# Shaping a minibinder for the UPF0102 protein EIZ39_02500

How can a small protein grip a surface where greasy side chains lie right beside charged ones? Burying nonpolar groups releases water and favors association, but burying a charge is costly unless a partner is waiting for it. The UPF0102 protein EIZ39_02500, from Bacillota, poses this problem across a helix, neighboring strands and the loops around them. Every structure here is computed, and every statement about binding is inferred from those structures, never measured.

The target sequence, possibly one domain of the protein: MSSVQRGRYGEDTAVRFLQDRDYLILDRNVRLLRYEVDVVAQKDNTIIFIEIKARTNEGFGKGVEYVTVAKQKKLIRTACLYLKQHSLEHYLIRFDVISITLDSTNGTAKKIEHYINAFEVG

The starting minibinder, 67 residues long: MISKAFLLFKLAAGIDEEEFKEILEFFKKNGIFTKEEIEYVLLIALEGVSNKEESEELKKAYEKAIQ

In silico complex, binder last:
């Protein structure tokens, strides 16, 4: 499975995982200026900005939920622009990471980890 | 809960000149930010610079954006 195919499969897997858990998917592959986010979802009164990490190696999953300070700033700026563009400023916000471990032999999802509130704005 | 002012602060805090210009272009293109919001973003961006030349460039970009 190519890196492009792995990325697409990981995103689709994450979206199905979220939909099965009553998340409403608002957007995918959002690009605003130099900022981007993989998935924007809503659950109840919260808008969730989600990064998806797909990989084939379980042994390197530790620390995967960590988002660098630089990446956090970019995601927060993405959220600010998105919320304003869509008039969603009155909702709560949350930043999540979904890590997907793929089976290297058949390319299917072996493990899905949802890190809720991977970091906080303030 | 994140207030509107806090979001604008996080948008502008620590922003460099080129990124600031891009954000102003986004404001102008989309027409969804008030002049007061754009001014608030400028004021926050100015707090992040100590160089007079950079301050003047940010102010010039702001002036062009609100025309």
């Amino acid at each position: 499975m190519s890196s492009v195919q792995r990325g697409r499969y990981g995103e689709d897997t994450a979206v199905r995982f979220l939909q099965d858990r009553d998340y409403l998917i608002l957007d995918r592959n959002v690009r605003l200026l130099r900022y981007e986010v993989d998935v924007v979802a809503q659950k109840d009164n919260t808008i969730i900005f989600i990064e998806i990490k797909a990989r084939t190696n379980e042994g390197f999953g530790k620390g995967v939920e960590y988002v660098t300070v630089a990446k956090q700033k970019k995601l927060i700026r993405t959220a600010c622009l998105y919320l304003k563009q869509h008039s969603l400023e009155h909702y709560l916000i949350r930043f999540d990471v979904i890590s997907i471990t793929l089976d290297s032999t058949n390319g299917t999802a072996k493990k899905i980890e949802h890190y809720i509130n991977a970091f906080e704005v303030g | 809960m994140i207030s509107k002012a806090f979001l604008l602060f996080k948008l502008a805090a620590g922003i460099d000149e080129e990124e600031f210009k891009e954000i102003l272009e986004f404001f102008k293109k989309n027409g969804i930010f008030t002049k007061e919001e754009i001014e608030y973003v400028l004021l926050i961006a100015l707090e992040g610079v100590s160089n007079k030349e950079e301050s003047e460039e940010l102010k010039k970009a702001y002036e062009k954006a609100i025309q």

At the outset, the binder's N-terminus meets a target strand at Leu92 and Ile93. Its first and second helices and the loop after them address the target helix running from Ile76 to Gln85, and the second helix also reaches the target's Leu32 to Tyr35. Each variant is built on the current lead, the best design so far, and compared with it.

## F26L/I32W

What happens when the binder's Phe26, in helix 2, shrinks to leucine while loop residue Ile32 grows to tryptophan? Predicted affinity falls sharply. Phe26 in the lead covers the target's Leu32, Leu33, Leu81 and Gln85, while Ile32 rests against the target's Lys84 and Gln85. The variant has no reliable placement. Leucine may leave that broad patch underfilled, but the two substitutions cannot be judged separately.

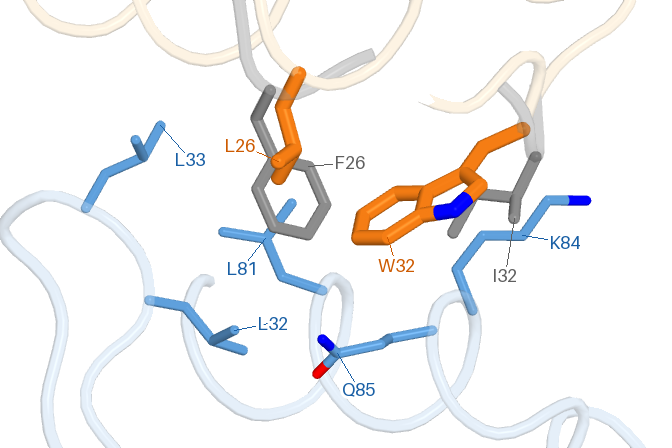
F26L/I32W near the target's Leu32, Leu33, Leu81, Lys84 and Gln85, with old side chains gray, new ones orange and target residues blue. In every panel, a dashed line is a polar contact in that particular model; only those that persist from model to model count as bonds in the text.

## I2V/K10N/L11A

Can the binder do with shorter side chains at the N-terminus and in helix 1? This trio is predicted to diminish binding greatly. The lead's Ile2 touches target Ile93, its Lys10 lies against target Ile76 and Val121, and its Leu11 spans target Arg77, Cys80 and Leu81. No dependable complex emerges. Alanine could still make Leu11's backbone hydrogen bond to Arg77, but offers much less nonpolar surface.

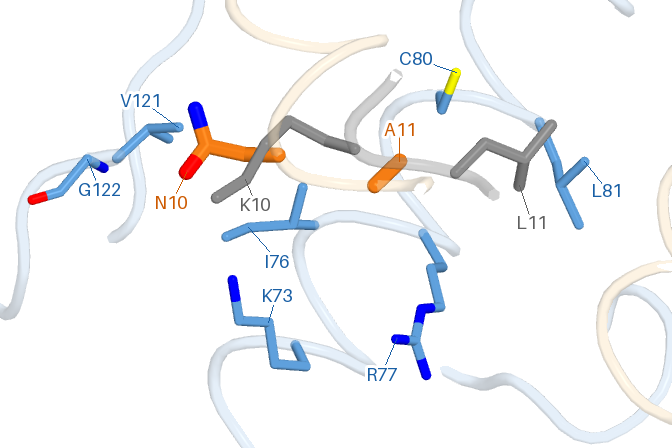
L11A and K10N beside the target's Ile76, Arg77, Cys80, Leu81 and Val121.

## E19Y/E37N

Suppose the glutamates at binder positions 19 and 37, in helices 2 and 3, become neutral? The variant comes out far behind in the prediction. Glu19 forms a salt bridge with the target's Arg77 and a hydrogen bond with its Tyr35, while Glu37 pairs with its Lys84. Neither replacement supplies a negative charge, which plausibly explains why the binder finds no settled position.

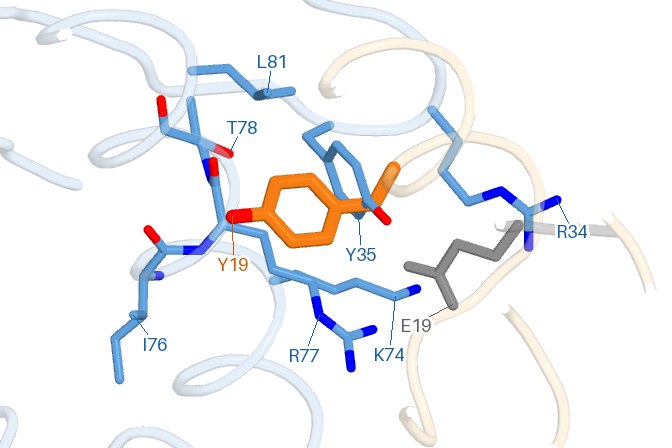
E19Y near the target's Arg34, Tyr35 and Arg77, with the variant laid onto the earlier design's pose.

## L7I/I15Y/E19W

How do aromatic rings at 15 and 19 fare alongside isoleucine at 7? They are expected to reduce affinity as a set. In the lead, Leu7 of helix 1 contacts target Cys80, and loop residue Ile15 only grazes target Arg77. The variant's placement is uncertain. Losing the binder's acid at 19 is again a suspect, although isoleucine's early branching could also disturb the helix.

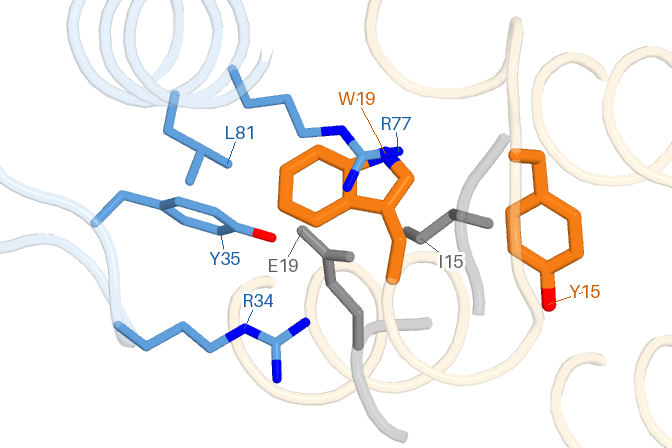
E19W and I15Y near the target's Arg34, Tyr35, Arg77 and Leu81.

## I15D/N30H

What about aspartate in the loop at 15, with histidine at the end of helix 2? Predicted affinity falls. The binder's Ile15 lies at the fringe of target Arg77, and its Asn30 hydrogen-bonds to target Gln85. An acid near arginine sounds attractive, but salt bridges need suitable geometry, and histidine may not reproduce the amide's bond. Without a trustworthy model of the complex, the cause stays open.

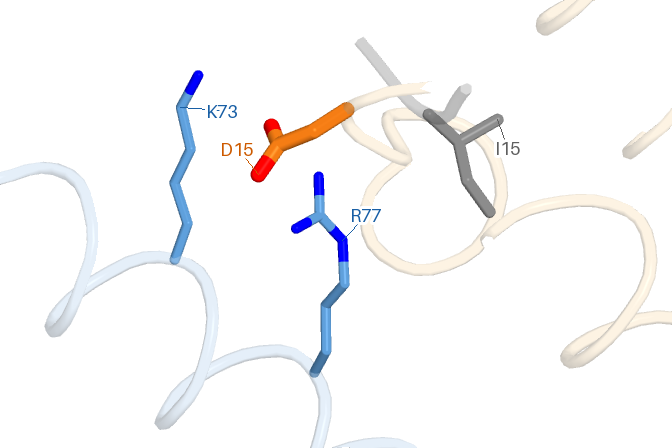
I15D near the target's Lys73 and Arg77.

## L7V/G14Y/E19F

And if valine takes position 7 while rings replace Gly14 and Glu19? This combination comes out behind in the prediction, with no clear binding arrangement. Valine has less reach toward target Cys80 than the binder's Leu7, and phenylalanine cannot form Glu19's salt bridge. The binder's Gly14 hardly meets target Arg77, but its loop may need glycine's flexibility.

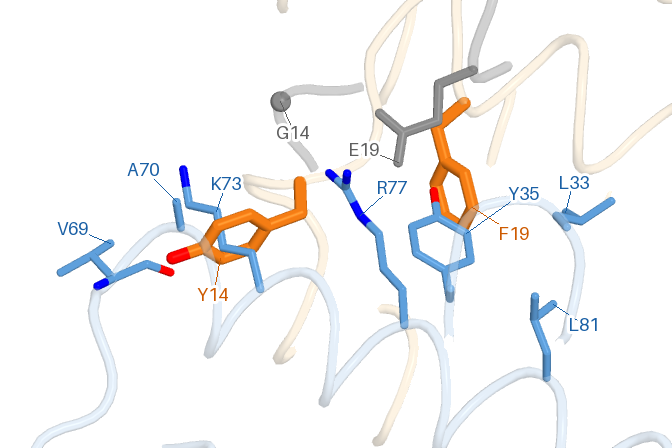
E19F and G14Y near the target's Tyr35, Lys73 and Arg77, with the variant laid onto the earlier design's pose.

## F6K/L11A

Does helix 1 tolerate lysine at 6 together with alanine at 11? The pair is predicted to diminish binding. The lead's Phe6 lies on target Val121, and its Leu11 on the target helix around Cys80. The variant cannot be placed with confidence, perhaps because both substitutions strip away nonpolar contact and one also introduces a charge.

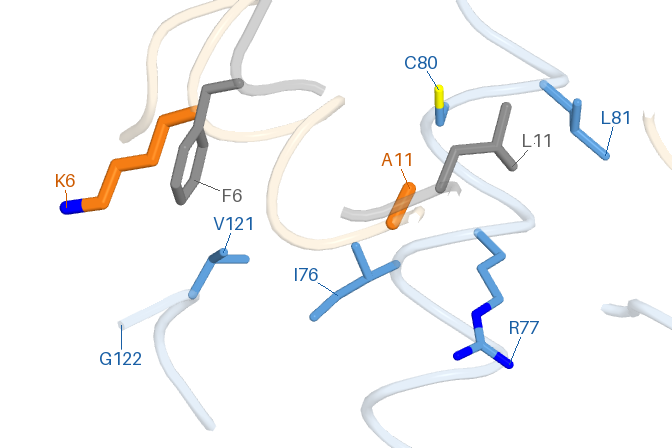
L11A and F6K beside the target's Arg77, Cys80, Leu81 and Val121.

## K4F/E18D/I32W

What follows from phenylalanine at 4, aspartate at 18 and tryptophan at 32? Predicted affinity rises, and this variant becomes the current lead. Lys4 in helix 1 puts a positive charge near the target's Lys84, whereas Phe4 nestles among the target's Cys80, Leu83, Lys84 and Glu89. Exchanging repulsion for packing is a likely benefit, though it is not isolated here.

The binder's Trp32 keeps contact with target Lys84 and Gln85 but loses Ile32's backbone hydrogen bond. Asp18, in helix 2, gives up a faint contact with target Arg34. Elsewhere, the binder's Met1 reaches target Thr46 and Arg94, and its Ile2 gains a backbone-to-backbone hydrogen bond with target Ile93, while binder residues 11, 13 and 26 shed some contacts. Since I32W appears here too, F26L becomes the likelier cause of the F26L/I32W result.

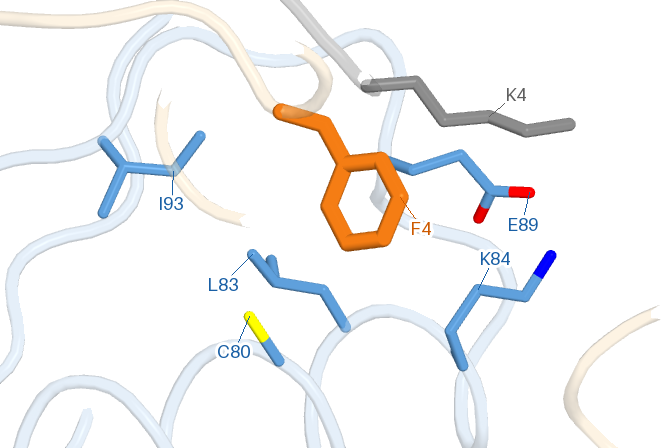
K4F among the target's Cys80, Leu83, Lys84 and Glu89, with the old binder laid onto the new pose.

## F4L

Would leucine serve at position 4? It is expected to reduce affinity severely. The binder's Phe4 spreads across the target's Cys80, Leu83, Lys84 and Glu89, and with leucine the complex is no longer well defined. This lone substitution suggests that removing the lysine's charge is not enough, and that the ring's size and flat shape matter.

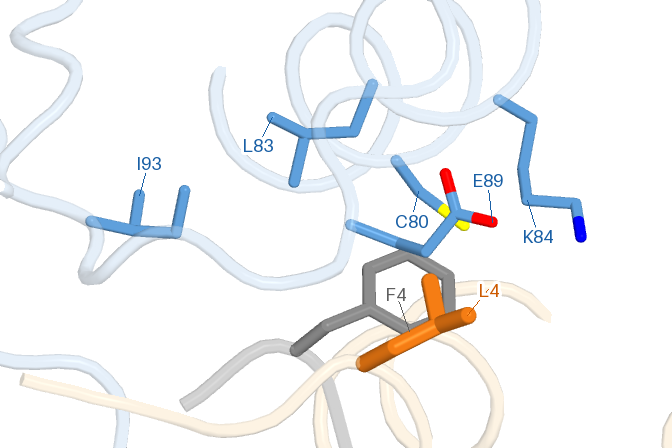
F4L beside the target's Cys80, Leu83, Lys84 and Glu89.

## I2K/I15S

What if the loop isoleucines at 2 and 15 both turn polar? The variant lands far behind in the prediction. In the current lead, Ile2 contacts target Ile93 and Val121, and Ile15 now leans on target Arg77. No convincing arrangement remains. Lysine may carry a charge into a nonpolar spot, while serine offers little surface to the arginine's hydrocarbon stem.

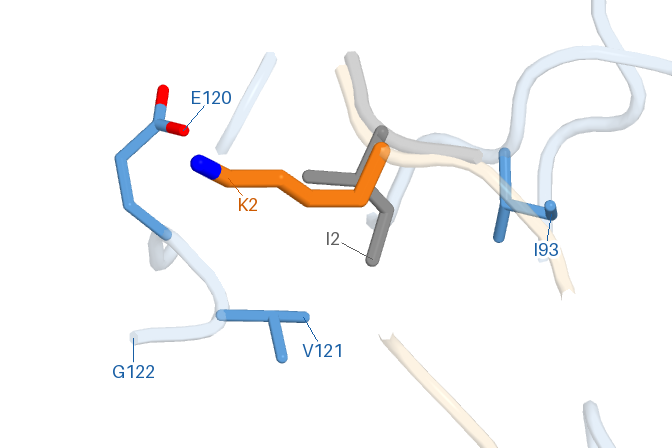
I2K near the target's Ile93, Glu120 and Val121.

## I2V/K10N

How do valine at 2 and asparagine at 10 behave with Leu11 left in place? They are predicted to boost binding, and both pass into the new lead. The binder's Val2 loses side-chain contact with target Ile93 but keeps the backbone bond and still touches target Val121. Asn10, like Lys10, contacts target Ile76 and Val121, but its hydrogen bond goes to the backbone of Gly122 instead of Val121.

The binder's Leu7 also gains target Val121, and its Glu19 settles against target Tyr35, hinting at a closer fit. This points to L11A as the liability in I2V/K10N/L11A, although the lead has changed since then.

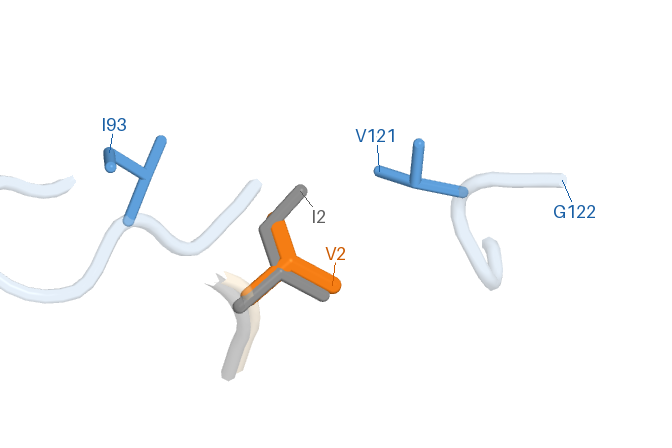
I2V beside the target's Ile93, Val121 and Gly122.

## W32D

What does aspartate do in place of the loop tryptophan? Predicted affinity falls, so Trp32 stays. The binder's Asp32 touches target Lys84 and makes a backbone hydrogen bond to it, but forms no salt bridge and abandons target Gln85. Binder Phe26 gains target Leu32, while binder Glu19, Glu22 and Phe27 lose packing against target Tyr35, Leu33 and Leu81, respectively. Nonpolar bulk seems worth more here than a nearby negative charge.

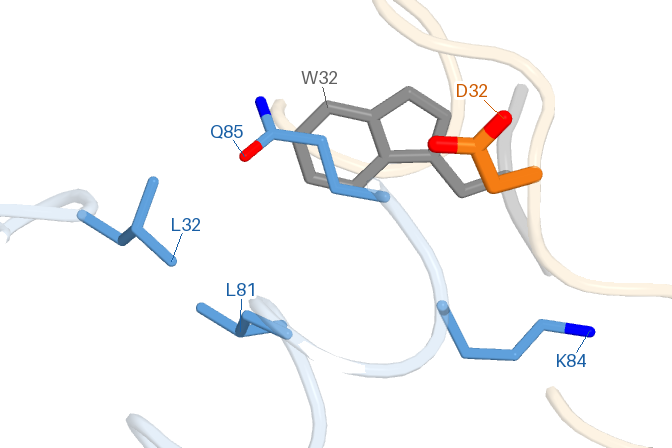
W32D near the target's Leu32, Leu81, Lys84 and Gln85.

## S3N/E19R

What comes of reversing the charge at 19, with asparagine at 3 in the N-terminal loop? The pair is expected to reduce affinity drastically. Where the binder's Glu19 bonds to target Arg77 and Tyr35, Arg19 faces the like charges of target Arg34 and Arg77. Binder Leu11 also loses its backbone bond to Arg77. Position 3 only brushes the target before and after, so repulsion is the probable explanation.

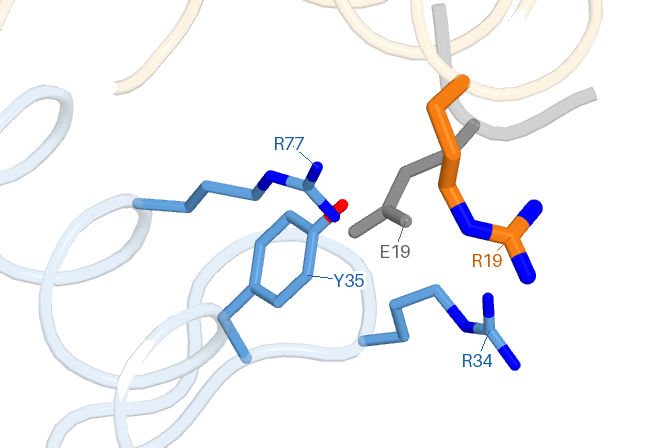
E19R near the target's Arg34, Tyr35 and Arg77.

## M1Y/I23Q

Is there room for tyrosine at the N-terminus and glutamine at 23 in helix 2? Predicted affinity drops steeply. The lead's Met1 fits against target Thr46, Leu92 and Arg94, and its Ile23 against target Tyr35 and Arg77. The variant lacks a reliable position. A rigid ring may fit less well than flexible methionine, or a polar amide may be unsuited to isoleucine's place.

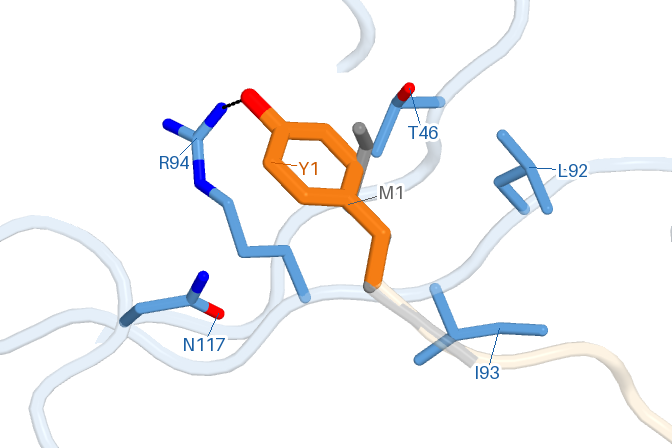
M1Y near the target's Thr46, Leu92 and Arg94.

## A5P

What does proline do near the start of helix 1? A5P comes out ahead in the prediction and joins the current lead. Neither alanine nor proline at binder position 5 makes lasting contact with the target, so contacts do not explain the gain. Proline is often comfortable in a helix's first turn and might steady the neighboring Phe4 and Phe6.

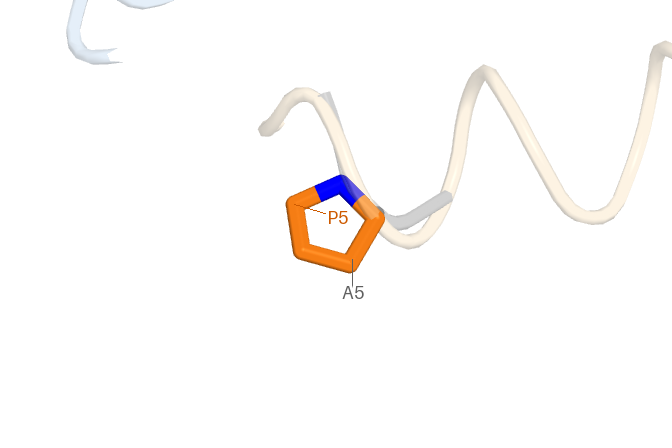
A5P, with no target residue close enough to be drawn.

## L11R/E37Q

How about arginine at 11 with glutamine at 37? Together they are predicted to diminish binding heavily, leaving no credible placement. The lead's Leu11 lies against target Arg77 and Cys80, so arginine would put positive charge beside positive charge. Glutamine cannot maintain the salt bridge from binder Glu37 to target Lys84. Either could be responsible.

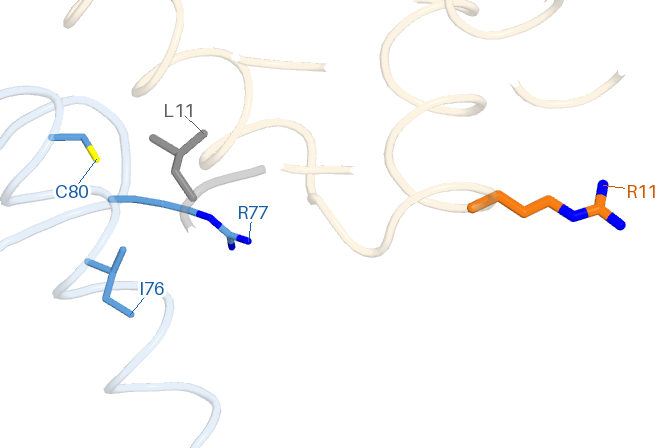
L11R beside the target's Ile76, Arg77 and Cys80, with the variant laid onto the earlier design's pose.

## E22D/A61L

What happens with a shorter acid at 22 in helix 2 and leucine at 61 in helix 4? The pair is expected to enhance affinity, and both substitutions are kept. The binder's Asp22 retains Glu22's contact with target Leu33 and its salt bridge to target Arg34, and adds packing and a hydrogen bond with target Tyr35. Binder Glu19 and Ile23 release that tyrosine, while binder Trp32 gains target Leu32. Position 61 stays off the interface, so Asp22 offers the more direct explanation, though an effect of Leu61 on the fold is possible.

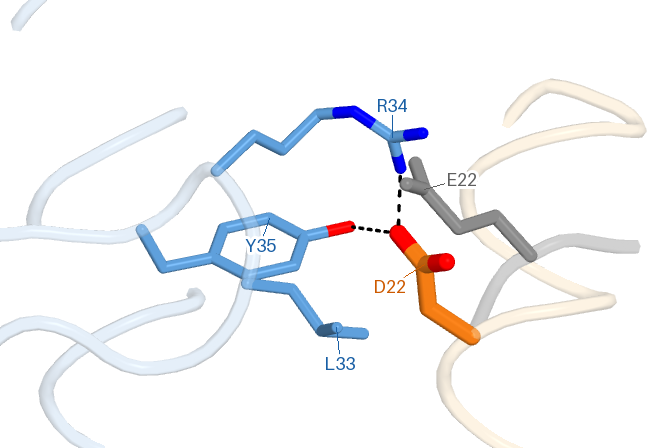
E22D beside the target's Leu33, Arg34 and Tyr35.

## What this target asks of a binder

The best design overall carries I2V/K4F/A5P/K10N/E18D/E22D/I32W/A61L. It comes out far ahead of the start in the prediction, with a confidently modelled interface.

Its sequence: MVSFPFLLFNLAAGIDEDEFKDILEFFKKNGWFTKEEIEYVLLIALEGVSNKEESEELKKLYEKAIQ

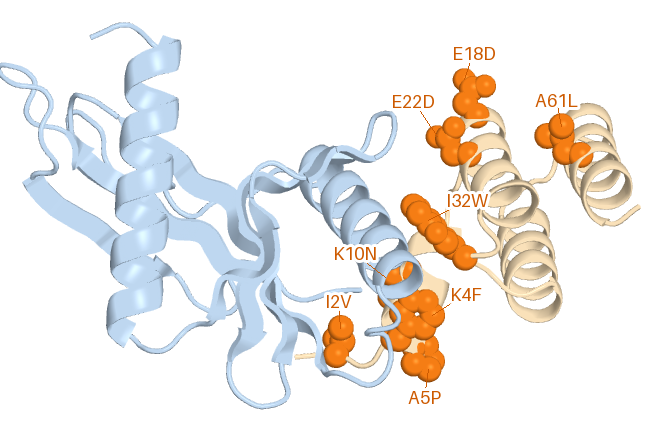
The whole final complex, with the target pale blue, the binder pale orange and side chains that differ from the start shown as orange spheres.

The predictions favor a nonpolar face against the target's central helix. Binder position 4 does best with phenylalanine, beside target Cys80, Leu83 and Lys84. Binder Leu7 reaches target Ile76, Ala79, Cys80, Ile93, Phe95 and Val121, with Leu11 alongside on Arg77 and Cys80. The binder's aromatic Phe26, Trp32 and Phe33 cover the stretch from target Leu32 and Leu33 to Leu81, Lys84 and Gln85.

Toward the target's strands and tail, the favored binder has Met1 against Leu92, a small nonpolar Val2 whose backbone bonds to Ile93, Phe6 on Val121, and Asn10 bonding to the backbone of Gly122. Proline is favored at binder position 5. Acids answer the target's positive charges: binder Glu19 pairs with Arg77, Asp22 with Arg34, and Glu37 with Lys84.

The predictions argue against placing positive charge near those basic residues, trading the binder's Glu19 for a ring, trimming its Phe4 or Leu11, or making its nonpolar contacts polar. They also disfavor adding an acid merely because a base is close, as at binder position 32. Only positions 4, 5 and 32 are tested singly, so the other preferences rest on combined substitutions and modelled contacts.